User: The target is a universal stress protein from Caenimonas.

Target sequence: MHFDRILVAFDGSPAAELGLREAVRLAQQHRGRLRLIHVMDELAWTNGFETAAAWLDDVQPRMRRAGEALLARGCAAAAAHGVAADSKLVAPTLDRVCEEVAREALAWPADLIVAGCESRTGMDRLLLGNEAEQIARHAPVPVLLVKDTSRHAPLAAFEISHSAKGTAS

Starting nanobody: QVQLVESGGGLVQAGGSLRLSCAASGSISRALNAGWYRQAPGKQRELVAAITRSGITNYADSVKGRFTISRDNAKNTVYLQMNSLKPGDTAVYYCNLLYVGRGSADSYWGQGTQVTVSS

Backbone model:
């Protein structure tokens, strides 16, 4: 198993920051590099009143600048630990986040995807955060899900998903 | 290329209620926003209510507490429940959907349904 090219799903959340930290550790250990991918979330930016013109002329540029700043901070954090990192900002799309992450993992290519996931109270073994679960289910390569275990039972599992392509699709 | 058809308008006495429906010819589940607008004769079209894909709602001050927007993605329909109607609510009501993606924004409008509130 190679960790030369690690794709990190990154939205700036506390879980994603933990994911980035673990990806940096793996890259240091294996002399790998990172690509941080951020899929812009139009739901976080809409107030429901926007016209198409207001969206294109005002909201979308502000959303893009925020995504660029987020990725720049993540790449700078990796560089501070001696890990080469670049980034990919994905515009809002009709495809799901997991589909965009999977597409990038094939195109770059990646040999590992790292994603943070939030644990839900009372649901930590049954459900992942919806986005992290979907990334793991659709990934064409192994996935490391990084979970904050401080609130839940000890020994919360870290799962490594292997690409068993014979059963995917 | 989504077509929208509003229904449920009509004549109602002040204090009455109406429920407007907006049926879409295609999926509304990916629409970022759904909204109801209205236009009285000689006035500009104004926003009445909006609901985001995640279910967050917003209302014009003039209708807060009286109107409720909802969306039913399974039926591809957007609703506006209008209670405590006033003569000033008389207008043509239009449904709107906003889709965003791949650097574009596409807005779709219905043909409108007349609401008339008599005193």
């Amino acid at each position: 198993m190679h960790f030369d090219r690690i794709l990190v799903a990154f939205d700036g959340s506390p879980a994603a920051e933990l994911g980035l930290r673990e990806a940096v550790r793996l890259a240091q250990q294996h002399r790998g590099r990172l690509r941080l991918i951020h899929v812009m979330d139009e739901l976080a930016w809409t107030n429901g009143f926007e016209t198409a013109a207001a969206w294109l002329d005002d909201v979308q540029p502000r959303m893009r600048r925020a995504g660029e700043a987020l990725l720049a901070r993540g790449c700078a954090a990796a560089a501070a630990h001696g890990v080469a990192a670049d980034s990919k900002l994905v515009a809002p799309t009709l495809d799901r986040v997991c589909e965009e992450v999977a597409r990038e993992a094939l195109a770059w290519p990646a040999d590992l995807i790292v994603a943070g996931c939030e644990s839900r109270t009372g649901m930590d073994r049954l459900l992942l955060g919806n986005e992290a679960e979907q990334i793991a289910r659709h990934a064409p390569v192994p996935v490391l899900l990084v979970k904050d275990t401080s609130r839940h039972a000890p020994l919360a599992a870290f799962e490594i998903s292997h690409s068993a392509k014979g059963t995917a699709s | 290329q989504v077509q929208l058809v509003e229904s449920g308008g009509g004549l109602v006495q002040a204090g009455g209620s109406l429920r407007l429906s907006c049926a879409a010819s295609g999926s509304i589940s990916r629409a970022l926003n759904a909204g109801w607008y209205r236009q009285a004769p000689g006035k500009q079209r104004e926003l009445v209510a909006a609901i985001t894909r995640s279910g967050i709602t917003n209302y014009a001050d003039s209708v807060k507490g009286r109107f409720t927007i909802s969306r039913d993605n399974a039926k591809n329909t957007v609703y506006l429940q209008m209670n405590s109607l006033k003569p000033g609510d008389t207008a043509v009501y239009y449904c709107n959907l906003l889709y965003v993606g791949r650097g574009s924004a596409d807005s779709y409008w219905g043909q409108g349904t007349q609401v008339t509130v008599s005193s």

Every structure and outcome here is predicted, and none comes from a measurement.

What is the verdict on the binder swap R53Y?

Advisor: Detrimental, by prediction. R53 forms a salt bridge with target E42 and lies against L43. Tyrosine keeps that L43 contact and reaches target L94, but cannot pair charges, which probably explains the loss. Binder R102 also loses its bridge to target D95.

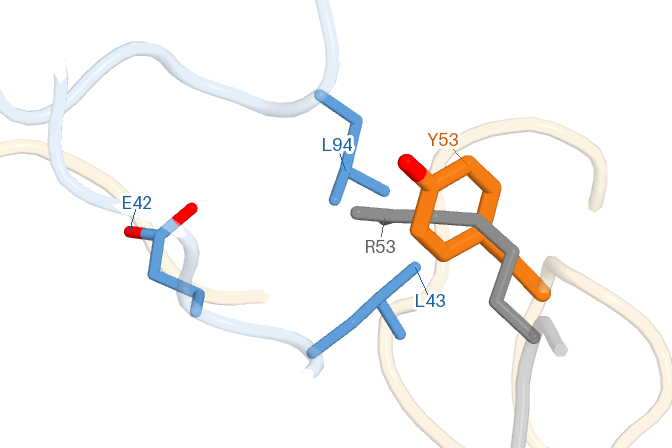
R53Y beside target E42, L43 and L94, with the old side chain gray, the new one orange and target residues blue. These views use one predicted model apiece and draw its polar contacts as dashes; a bond that most other predictions lack is treated as absent in the text.

User: Following N58L, how does the binder compare with the starting design?

Advisor: It is predicted to bind far worse. N58 hydrogen-bonds to the backbone of target N47 and rests on F49. Leucine cannot make that bond, a plausible cause, though no reliable pose emerges.

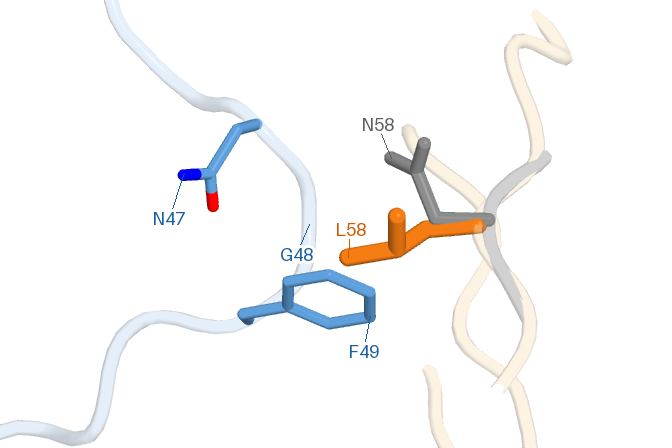
N58L laid onto the earlier pose, with target N47, G48 and F49.

User: Is the L32R/T52D version a better binder?

Advisor: No, it is expected to be much poorer. L32 nestles among target E42, L43, T46 and W55, and binder T52 also touches T46. Charges may suit these close contacts badly, but the binder's placement is uncertain and either swap could be responsible.

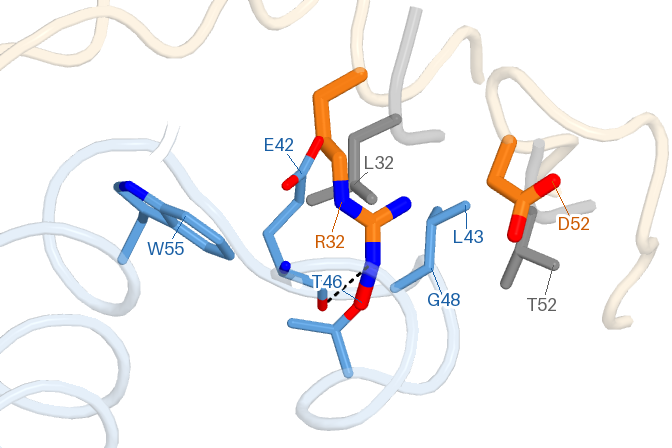
L32R/T52D with target E42, L43, T46, G48 and W55.

User: Verdict on A50F/T52S?

Advisor: Strongly detrimental, as modelled. A50 sits against target G48 and F49, where phenylalanine may not fit, while serine removes a methyl group beside target T46. Without a dependable pose, both explanations are tentative.

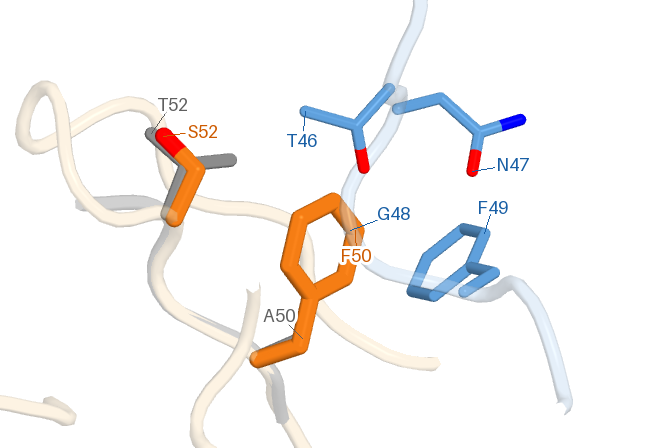
A50F/T52S laid onto the earlier pose, with target T46, N47, G48 and F49.

User: How does binding compare after R30L/V100P?

Advisor: It is predicted to be far weaker. R30 hydrogen-bonds to the backbone of target L94, and V100 touches target E42 and W55. Leucine cannot keep that bond and proline may distort CDR3, but the new complex is too uncertain to tell.

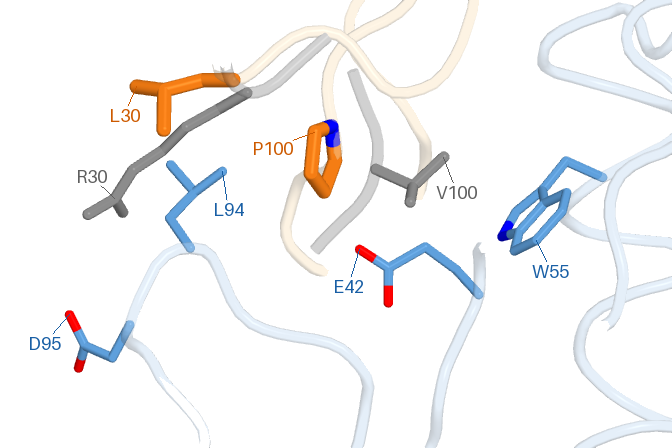
R30L/V100P laid onto the earlier pose, with target E42, W55, L94 and D95.

User: Does R30D/G103D make a better binder?

Advisor: Yes, by prediction, and it becomes the current lead. D30 still touches target L94, without the hydrogen bond. D103, like the glycine, only grazes the target, now near R64, whose positive charge may favor it. Binder R102 trades target P92 and D95 for Q60 and A91. Neither swap can take sole credit.

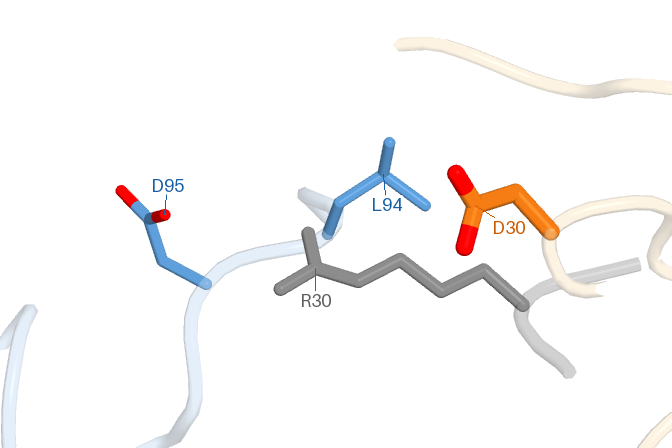
R30D with target L94 and D95.

User: Verdict on adding T52Y/R102F?

Advisor: Highly detrimental in the prediction. Tyrosine may crowd target T46, which T52 touches, and phenylalanine replaces a flexible, charged residue beside target Q60 and A91. The binder finds no convincing placement, so the cause stays open.

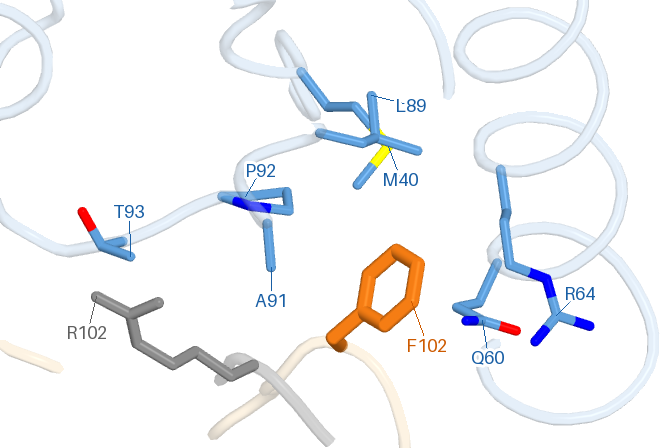
R102F with target Q60, R64, A91, P92 and their neighbors.

User: Following S107D, how does the design compare with the current lead?

Advisor: It is predicted to bind better, so the swap stays. Serine only brushes target A52, whereas aspartate settles against it and hydrogen-bonds to its backbone. A carboxylate is a good partner for a backbone NH, which may account for the gain.

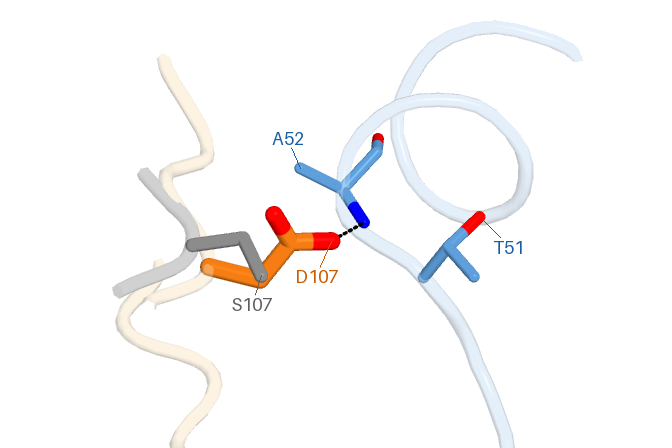
S107D with target T51 and A52.

User: Is the L32K/N58R version better?

Advisor: No, its computed binding is far poorer. Lysine brings charge to leucine's place by target L43 and W55, and arginine may be too long to copy N58's bond to target N47. No trustworthy pose is available to check either idea.

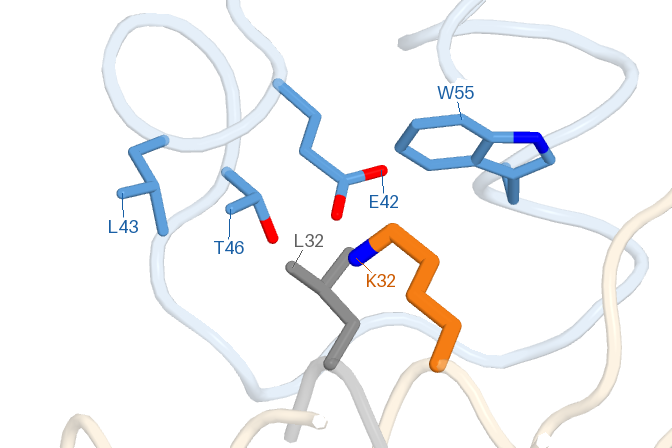
L32K with target E42, L43, T46 and W55.

User: Verdict on R102D?

Advisor: Neutral, as predicted, so the current lead keeps R102. That arginine pairs with target E100 but sits near the like charge of target R103. Aspartate pairs with target R64 instead and still touches A91, apparently an even trade.

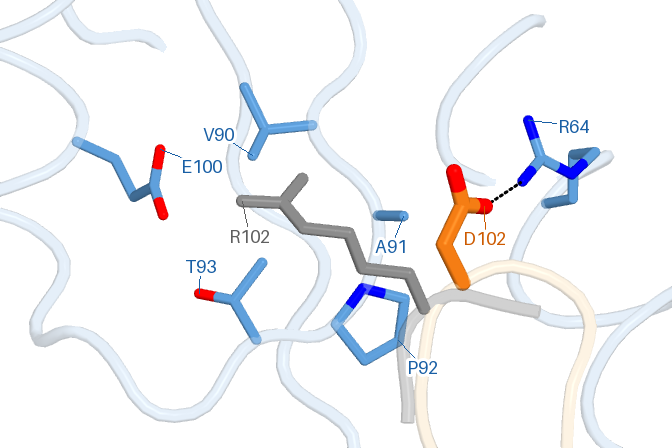
R102D with target R64, A91, P92 and E100.

User: Where does G101L/S104E leave binding?

Advisor: Stronger, according to the prediction, and both swaps carry forward. G101 hardly reaches target P92, whereas leucine rests on T93. E104, like the serine, only skims target L56. Binder V100 now touches target P92, R102 regains a backbone bond to that proline, and D103 hydrogen-bonds to target Q60. The loop seems better seated, though neither swap is tested alone.

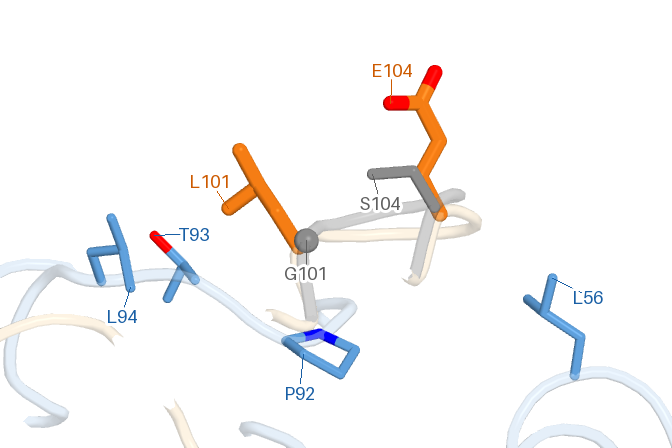
G101L/S104E with target L56, P92, T93 and L94.

User: Is L32F/D103E better than the current lead?

Advisor: No, it is modelled as a much poorer binder. F32 keeps leucine's partners, and E103 keeps the salt bridge to target R64 but loses the bond to Q60. Binder S54 and V100 lose contact with target L43 and P92, respectively, so the larger side chains may disturb the fit.

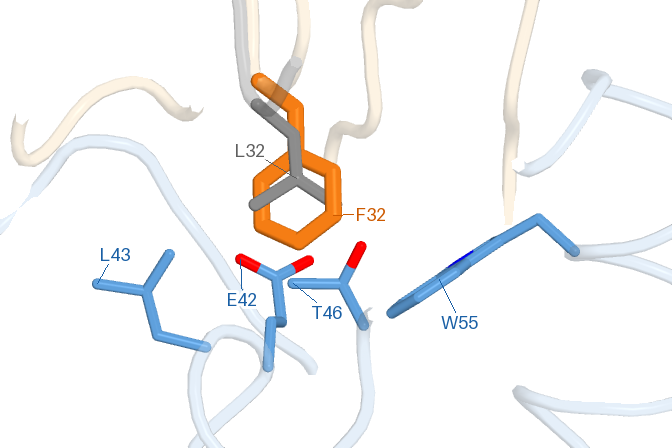
L32F with target E42, L43, T46 and W55.

User: Verdict on V100L/A105L?

Advisor: Severely detrimental, by prediction. V100 lies against target W55 and P92, and A105 against target A52, W55 and L56. The leucines may overfill this space along the helix, although their positions cannot be modelled reliably.

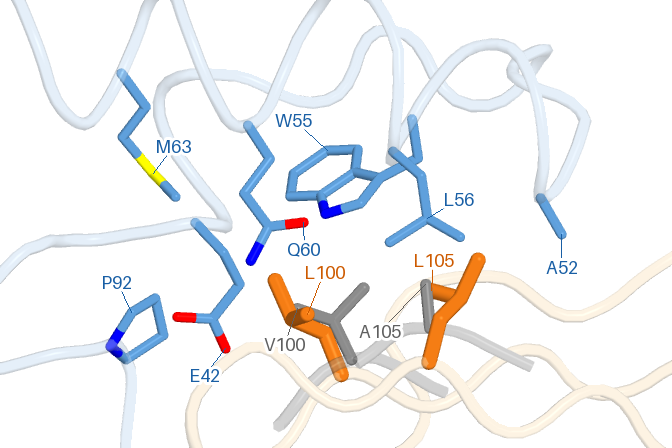
V100L/A105L with target A52, W55, L56 and P92.

User: Following L32H/N33T, how does the binder compare?

Advisor: It is expected to bind far worse. Histidine keeps leucine's neighbors but is more polar. T33 still touches target G48 but loses asparagine's hydrogen bonds to target T46 and E50. Either change could be costly.

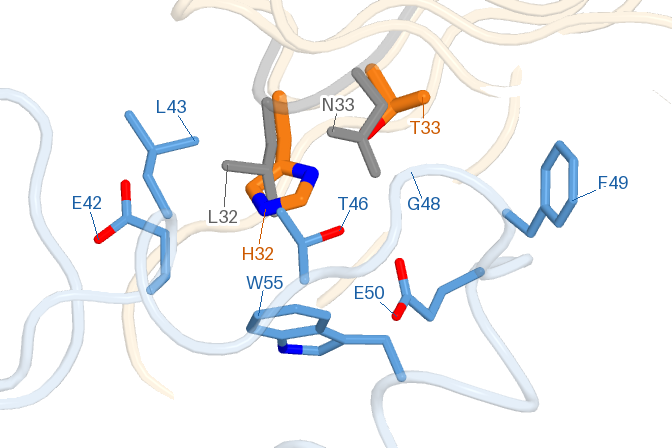
L32H/N33T with target L43, T46, G48, E50 and W55.

User: Is the A50E/V100L version a better binder?

Advisor: No, it is predicted to be far poorer, and it docks differently. E50 pairs with target R65 in place of alanine's contacts with G48 and F49, while L100 meets target V59 rather than W55 and P92. The original pose may lack room for these larger residues.

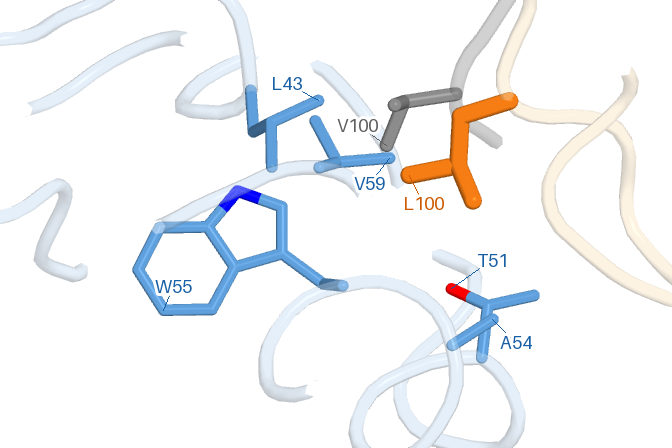
V100L with the old binder laid onto the new pose, showing target A54, W55 and V59.

User: Verdict on R102G/D107S?

Advisor: Neutral in the prediction, so the current lead stands. G102 loses the bond to target Q60 but keeps the backbone bond to P92, which needs no side chain. S107 now hydrogen-bonds to the backbone of target A52, as aspartate does. That may explain why serine is tolerated here, though the swaps could also offset each other.

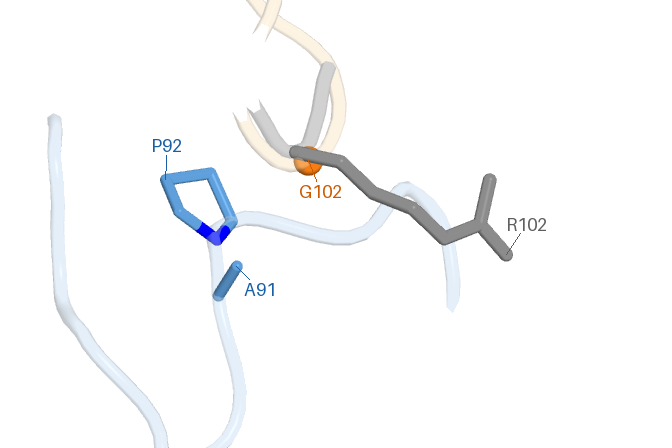
R102G with target A91 and P92.

User: How does binding compare after L32Q/D107Q?

Advisor: It is computed to be much weaker. Q107 keeps the bond to target A52 and touches T51, but Q32 loses target L43. Binder S54, V100 and A105 also shed contacts, suggesting a generally looser fit.

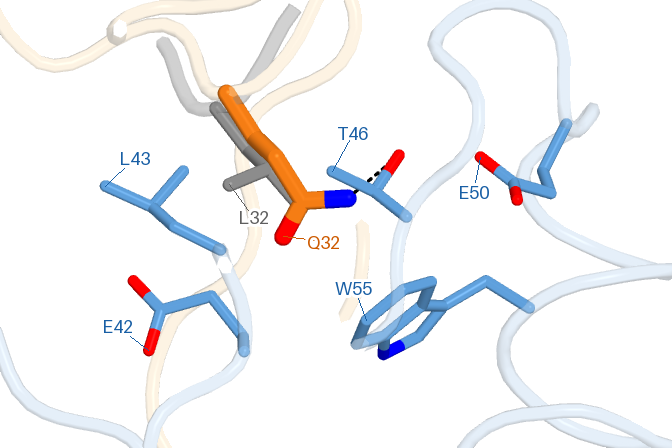
L32Q with target E42, L43, T46, E50 and W55.

User: Which design is best overall?

Advisor: The one carrying R30D/G101L/G103D/S104E/S107D. It is predicted to bind far better than the start, with a confidently modelled interface.

Its sequence: QVQLVESGGGLVQAGGSLRLSCAASGSISDALNAGWYRQAPGKQRELVAAITRSGITNYADSVKGRFTISRDNAKNTVYLQMNSLKPGDTAVYYCNLLYVLRDEADDYWGQGTQVTVSS

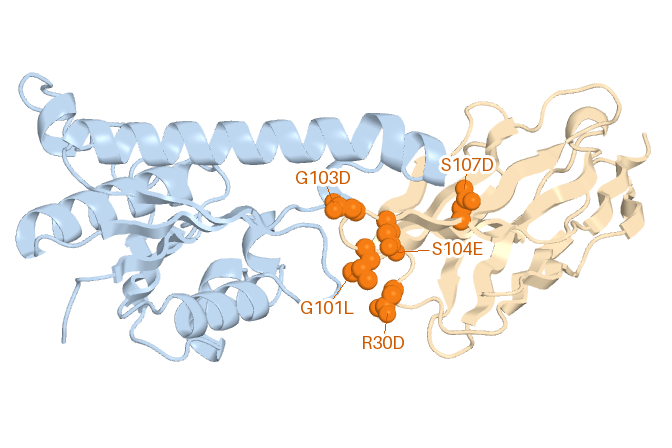
The final complex, with the target pale blue, the binder pale orange and side chains that differ from the start as orange spheres.

User: What does this target want from a binder?

Advisor: The predictions favor leucine at binder position 32, against target L43 and W55. Every design replacing it fares far worse, though always alongside another swap. They also favor polar anchors: N33 bonding to target T46 and E50, N58 to the backbone of target N47, and a positive R53 opposite target E42.

Compact side chains appear to suit the close contacts, with A50 on target G48 and F49, and V100 and A105 around target W55. In CDR3, the favored combination has hydrophobic L101 on target T93, acidic D103 by target Q60 and R64, and a hydrogen-bonding residue at 107 for the backbone of target A52. Binder position 102 seems more forgiving, accepting aspartate or glycine.

The predictions argue against removing the polar anchors, putting charged, polar or aromatic residues at binder position 32, and adding bulk at 50, 52, 100 or 105, although the evidence on bulk comes entirely from paired swaps.